# Design review of a nanobody against the molybdopterin synthase sulfur carrier subunit

The starting design was a 121-residue nanobody (VHH), modelled with its three CDR loops and part of its framework against the strands and adjoining loops of the molybdopterin synthase sulfur carrier subunit from Pseudomonadota. Every structure and binding outcome described here was computed, and none was measured.

Target sequence: MDIKVRYFASMRDRMGRAEETVTVERDGITVEELWRQVAGGQEMPPNLLIAVNMEYTDASRQLKSGDEVAFFPPVTGG

Starting design: QVQLVESGGGMVQPGGSLRLSCAASGFTYAYSVESWVRRAPGKGPEWVSTIIDNDDGPSYAESVEGRFTISRDNAKNTLYLQMNSLKPEDTALYYCAKMVRGYTGELSTYWGQGTQVTVSS

Structure prediction before any mutation:
């Protein structure tokens, strides 16, 4: 199962890359589980904004082949 | 009451240009992320381009970089996608998506109905 991951705004600098394709061995992994694969031991920031196929969701969202996960930095409130 | 309405699609020959529009109405928010996403026949959604409020510039998928330009007219509350040097593989239904954060921290995502772009001889 292949998942495309995108990092927007300052997340690009934090992760050192704008995008990657992640291959996982099973269907139905969550966004949180995906984060653990890509983040090199970093904990998920508590207010990280997450989108799947450009729709906001949360870390418990289960993923399927072809999904695109986007991470945005926490937004400073206006 | 909120609406996103795409327009500007059509049929063009390879190498041609189109400008897509996404008119937004009824929104109240503190922060938004606006994107173009396309869906080709038999394929899942593919991210094309994103512009973020108060960020230092738009982002593009590698397959469209250098050919497509996203922009926004704040006075008209309209998002644009200028598509140049179109290729048959750009054929898809193009959607605008608006991901908003409300003033109380609520997260919402809205989609238009899409506008068809067909690139063929």
């Amino acid at each position: 199962m292949d998942i495309k991951v995108r990092y927007f705004a300052s997340m690009r600098d934090r992760m050192g890359r704008a995008e990657e394709t992640v291959t996982v061995e099973r269907d139905g992994i969550t966004v949180e589980e995906l984060w653990r694969q890509v983040a090199g031991g970093q904990e998920m920031p508590p207010n990280l904004l997450i989108a799947v196929n450009m729709e906001y969701t949360d870390a418990s969202r289960q993923l399927k082949s072809g999904d695109e996960v986007a991470f945005f930095p926490p937004v400073t409130g206006g | 009451q909120v609406q996103l309405v795409e327009s500007g699609g059509g049929m063009v020959q390879p190498g041609g240009s189109l400008r897509l529009s996404c008119a937004a109405s009824g929104f109240t928010y503190a922060y938004s992320v606006e994107s173009w996403v396309r869906r080709a026949p038999g394929k899942g959604p593919e991210w094309v381009s994103t512009i973020i409020d108060n960020d230092d510039g738009p982002s593009y998928a590698e397959s469209v970089e250098g050919r497509f330009t996203i922009s926004r007219d704040n006075a008209k509350n309209t998002l644009y996608l200028q598509m140049n040097s179109l290729k048959p593989e750009d054929t898809a239904l193009y959607y605008c998506a608006k991901m908003v954060r409300g003033y109380t921290g609520e997260l919402s995502t809205y989609w238009g109905q899409g506008t068809q772009v067909t690139v063929s001889s």

Residues are numbered sequentially along each chain, without an antibody numbering scheme.

Target Met54 was surrounded by binder Ser35, Val37, Trp47, Met99 and Trp111. Target Phe8 met binder Trp47, Thr50 and Ser59, while target Phe72 met binder Val33, Ile52 and Met99. In CDR3, Met99 and Leu107 lay against target Tyr56, and Thr109 formed a hydrogen bond to that residue's backbone. Each variant was made from, and compared with, the current lead, initially this design.

1. S35P with R101L left predicted affinity essentially unchanged. In CDR1, proline rested against target Met54 as serine had. In CDR3, leucine settled against target Val75, which arginine had only grazed. That hydrophobic pairing brought no net benefit in this combination, and neither replacement was kept.

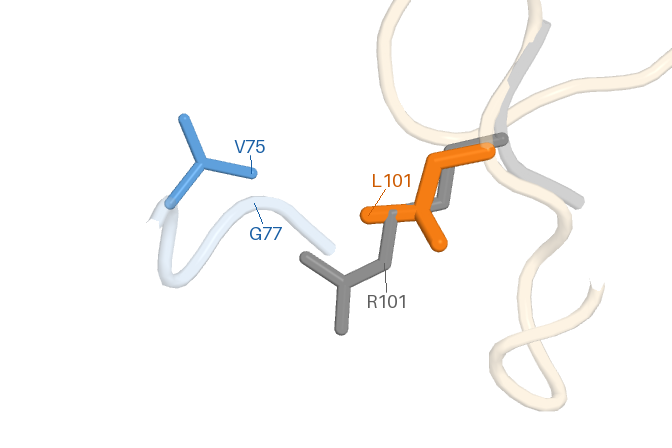
R101L beside target Val75 and Gly77, with the old side chain in gray, the new one in orange and target residues in blue. Only one of the repeated predictions is pictured each time, with dashes for its possible hydrogen bonds; the text goes by what most predictions agree on, which may be fewer bonds.

2. A97I, M99W and S108Y, all in CDR3, were together disfavored by the calculation. Binder Met99 had contacted target Ala51, Met54, Tyr56 and Phe72, whereas the other two residues made only marginal contact. The variant could not be placed reliably and was dropped. A rigid indole may not fit where flexible methionine did, although all three replacements added bulk.

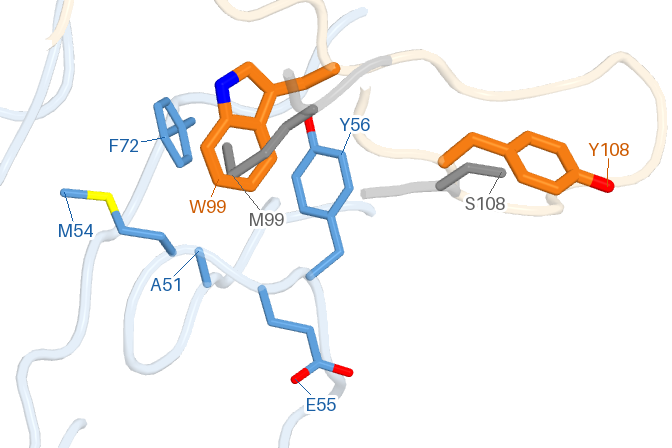
M99W and S108Y with target Ala51, Met54, Glu55, Tyr56 and Phe72.

3. Pairing S35R with D55E produced a large predicted loss. Binder Ser35 had sat against target Met54, and Asp55 in CDR2 had just reached target Ala9 and Arg12. No dependable binding mode emerged, so the starting design stayed. A long, charged arginine in the hydrophobic surroundings of target Met54 seemed the likelier cause, but it was not tested alone.

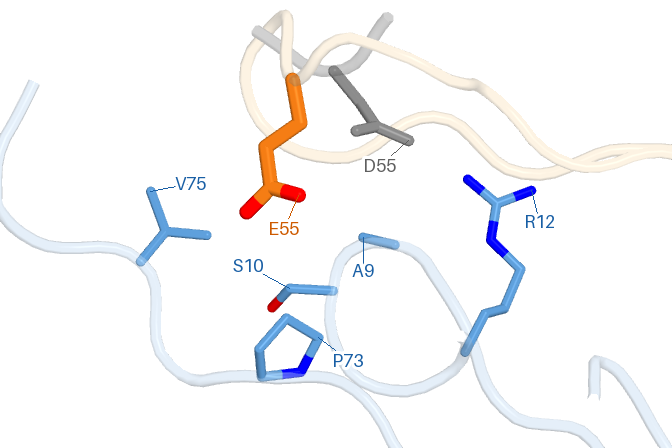
D55E near target Ala9, Ser10 and Arg12.

4. With S59Y and A97V, predicted affinity increased. In CDR2, Ser59 had touched target Phe8 and hydrogen-bonded to target Arg12. Tyrosine lay against both and formed a hydrogen bond to the backbone of target Ala9, suggesting that both its ring and its hydroxyl were useful. Binder Val97, like alanine, hardly reached target Met54. Elsewhere, binder Met99 gained contact with target Glu55, and binder Trp111 lost contact with target Met54. This variant became the current lead.

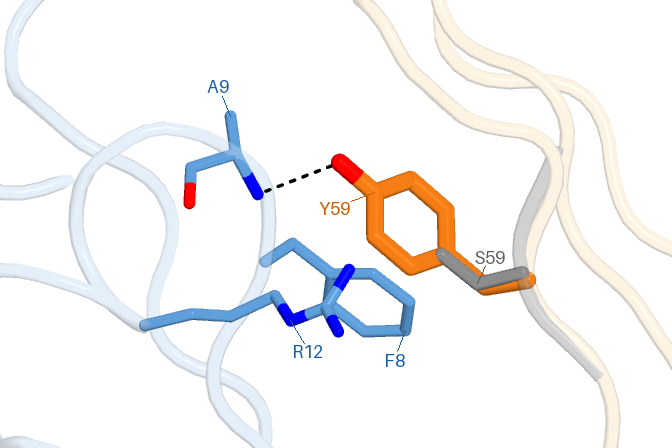
S59Y with target Phe8, Ala9 and Arg12.

5. The combination of Y31P, V97P and S108E was predicted to be harmless but offered no gain. Proline at CDR1 position 31 gave up tyrosine's contact with target Val75, and binder Met99 parted from target Glu55. Binder positions 97 and 108 remained at the fringe of the interface. The two lost contacts therefore appeared dispensable, and the current lead was retained.

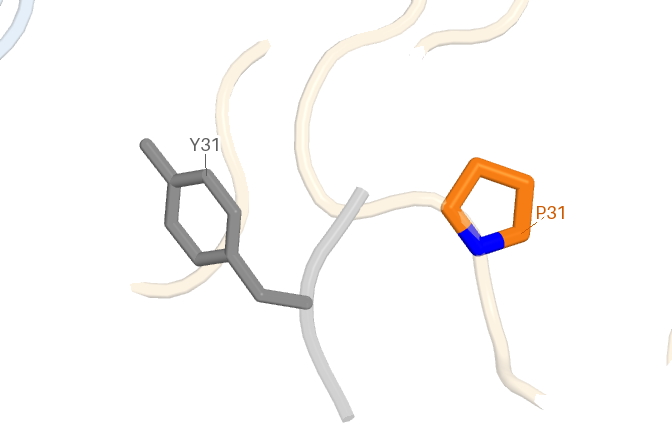
Y31P, with the old binder laid onto the new pose and no target residue near enough to draw.

6. M99I with T109K sharply decreased predicted affinity. Binder Met99 had occupied the middle of the site, while Thr109 had lain against target Glu55 and bonded to the backbone of target Tyr56. Lysine might have been expected to suit the nearby glutamate, yet the variant had no convincing placement and was discarded. Either branching at position 99 or the loss of threonine could have been responsible.

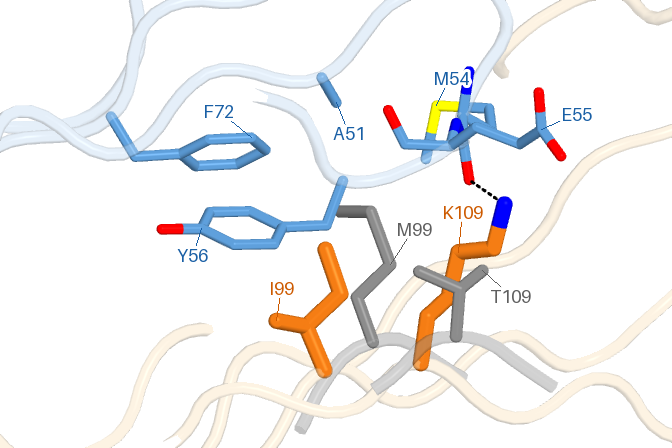
M99I and T109K with target Ala51, Met54, Glu55, Tyr56 and Phe72.

7. D55E and the reversion Y59S gave a predicted loss. Binder Glu55 touched target Ala9, as aspartate did in the current lead. Ser59 still met target Phe8 but lacked tyrosine's contact with target Arg12 and its backbone hydrogen bond. Binder Val37, Pro45 and Met99 also lost contact with target Met54, Asn53 and Glu55, respectively. The contacts pointed mainly to the removal of tyrosine, and neither replacement was adopted.

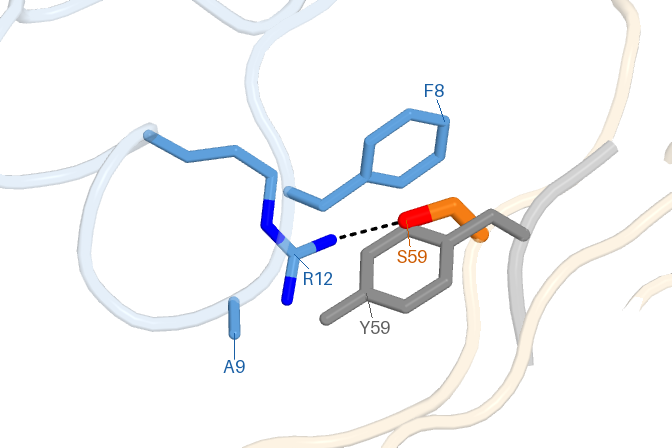
Y59S beside target Phe8, Ala9 and Arg12.

8. Y59F alone was predicted to be harmful. Phenylalanine lay against target Phe8, Ala9 and Arg12 but had no hydroxyl for the bond to the Ala9 backbone. Binder Pro45 also drew away from target Asn53, and binder Ile52 from target Phe8. This single replacement suggested that the hydroxyl contributed something the ring could not supply, and Tyr59 stayed.

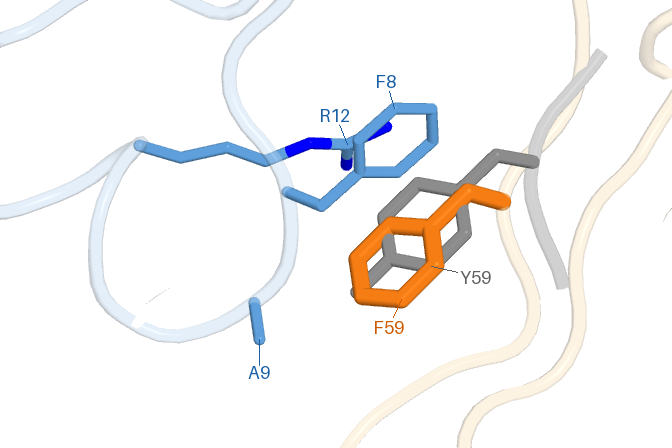
Y59F beside target Phe8, Ala9 and Arg12.

9. The calculation strongly disfavored T109W. Threonine had fitted against target Glu55 while bonding to the backbone of target Tyr56, and with tryptophan the complex could not be modelled with confidence. A close approach to the target's backbone probably calls for a small hydrogen-bonding side chain and leaves little room for an indole. Thr109 was retained.

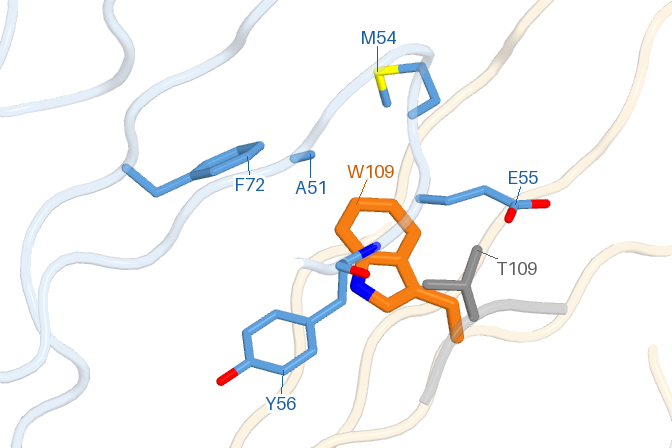
T109W with target Glu55, Tyr56 and neighboring residues.

10. V33I in CDR1 brought a predicted gain. Both side chains rested on target Phe72, and the only other difference was that binder Met99 lost contact with target Glu55. The contacts alone did not explain the gain, although isoleucine's extra carbon may have covered the aromatic ring more fully. Ile33 was carried forward in the current lead.

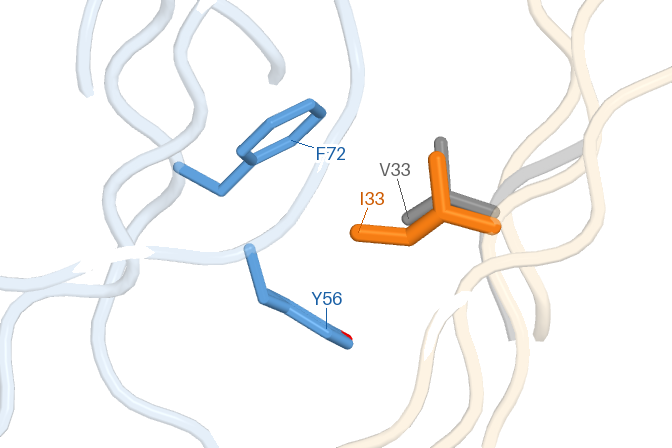
V33I next to target Tyr56 and Phe72.

11. T50I, V100M and T109V together caused a steep decrease in predicted affinity. Thr50 in CDR2 had contacted target Phe8, and binder Val100 had only skimmed target Tyr56. Valine at binder position 109 kept threonine's shape but removed the hydroxyl, plausibly breaking the bond to the target's backbone. Crowding by Ile50 was also possible. The variant had no reliable pose to distinguish these explanations and was set aside.

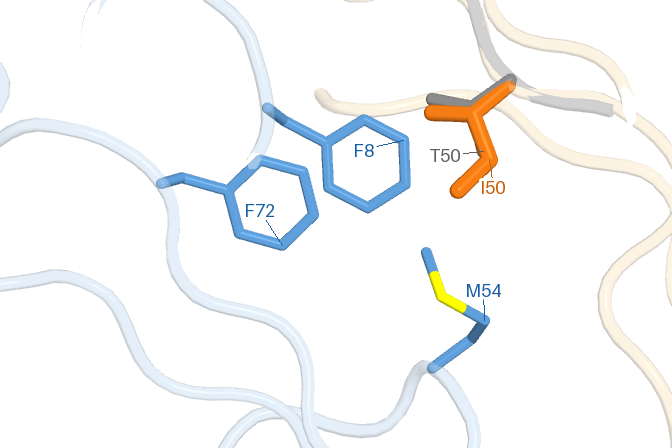
T50I with target Phe8, Met54 and Phe72, the variant laid onto the earlier design's pose.

12. M99V with R101N was predicted to be very harmful. Binder Arg101 had made only glancing contact with target Tyr56, Val75 and Gly77, whereas Met99 had spanned the central hydrophobic patch. Valine may have been too short to do the same, though the pairing left this unproven. No trustworthy complex was obtained, and the current lead stood.

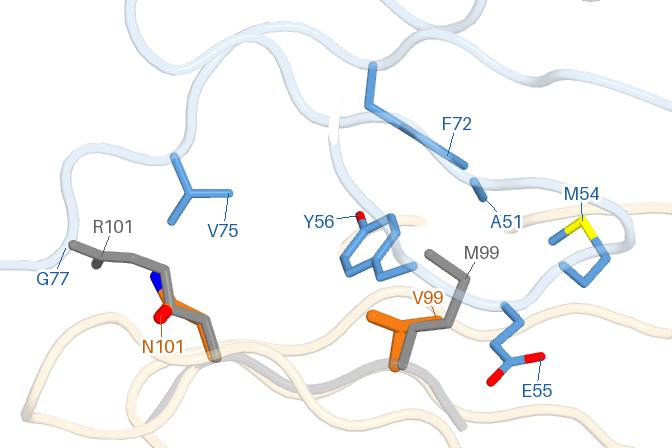
M99V and R101N with target residues including Met54, Tyr56, Phe72 and Val75.

13. A large predicted loss followed I33E and Y59V. The first put a charge where binder Ile33 had covered target Phe72. The second removed the ring and hydroxyl that had engaged target Phe8, Ala9 and Arg12. Either could explain why the variant found no well-defined position on the target, and both were rejected.

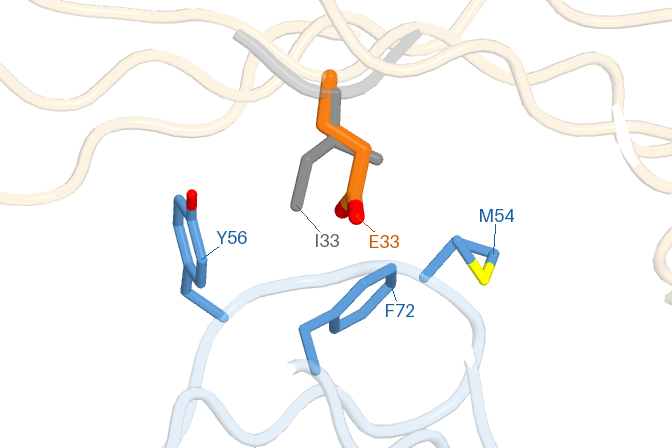
I33E with target Met54, Tyr56 and Phe72, the variant laid onto the earlier design's pose.

14. V97F, M99Y and S108F were heavily disfavored by the calculation. Binder Phe97 reached target Met54, but Tyr99 kept only target Tyr56 among methionine's partners, and Phe108 made no consistent contact. Binder Pro45, Ile52 and Thr109 no longer lay against target Asn53, Phe8 and Glu55, respectively. Such scattered losses suggested that the added aromatic bulk had shifted the whole binder. The variant was not kept.

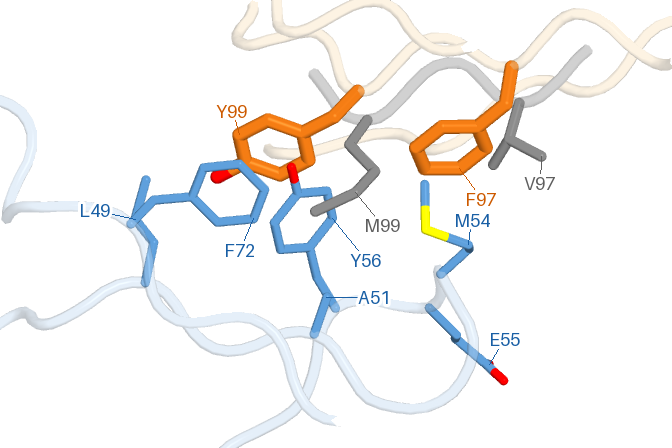
M99Y and V97F with target residues including Ala51, Met54, Tyr56 and Phe72.

15. Predicted affinity decreased greatly with M99V and T109R. One replacement shortened the binder's central hydrophobic side chain, and the other exchanged the threonine bonded to target Tyr56 for a long, charged residue. As with lysine in variant 6, a positive charge near target Glu55 did not rescue the pair. The binding mode was uncertain, and the current lead remained.

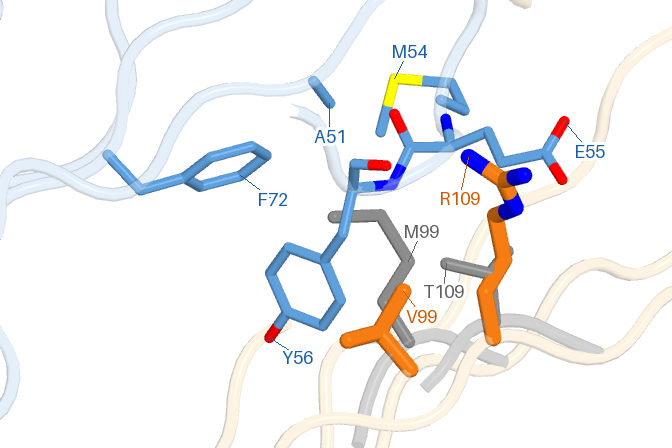
M99V and T109R with target Ala51, Met54, Glu55, Tyr56 and Phe72, the variant laid onto the earlier design's pose.

16. Y31T, V97A and V100I were jointly favored by the calculation. Binder Thr31 kept the contact with target Val75, while Ala97 and Ile100 only brushed target Met54 and Tyr56, respectively, like their predecessors. Binder Ser35 and Trp111 regained contact with target Met54. Returning to the smaller alanine may have let them close around it, but no single replacement could be credited. This variant became the current lead.

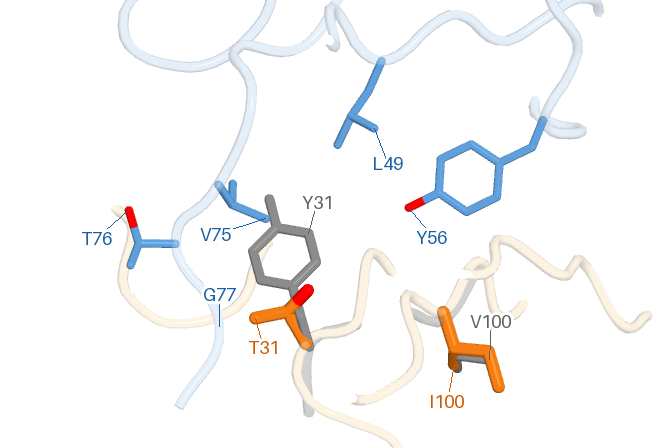
Y31T and V100I with target Leu49, Tyr56, Val75, Thr76 and Gly77.

Variant 16 was the best design overall, with a large predicted gain over the start and a confidently modelled interface. It carried Y31T, V33I, S59Y and V100I, with position 97 back at alanine.

Final design: QVQLVESGGGMVQPGGSLRLSCAASGFTYATSIESWVRRAPGKGPEWVSTIIDNDDGPYYAESVEGRFTISRDNAKNTLYLQMNSLKPEDTALYYCAKMIRGYTGELSTYWGQGTQVTVSS

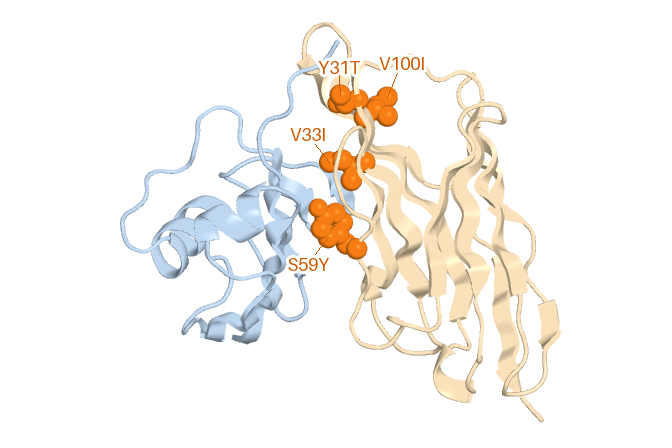
The final complex, with the target in pale blue, the binder in pale orange and side chains that differ from the start as orange spheres.

The predictions favored a binder that covered target Phe8, Met54 and Phe72 with closely fitting, mostly hydrophobic side chains and hydrogen-bonded to the target's backbone. Those bonds came from binder Tyr59 to target Ala9, from binder Thr109 to target Tyr56 and, in the final model, from binder Arg101 to target Val75. Single replacements gave the firmest preferences: tyrosine over phenylalanine at binder position 59, isoleucine over valine at 33, and threonine over tryptophan at 109. Flexible methionine appeared to suit position 99, since every variant that replaced it was disfavored, although it was never changed alone.

Around target Met54, the calculation favored a design with small residues at binder positions 35 and 97, alongside framework Val37, Trp47 and Trp111. Binder positions 31, 101 and 108 appeared more tolerant. The predictions argued against charge at binder positions 33 and 35, added aromatic bulk around 97 and 99, and giving up either Tyr59 or Thr109.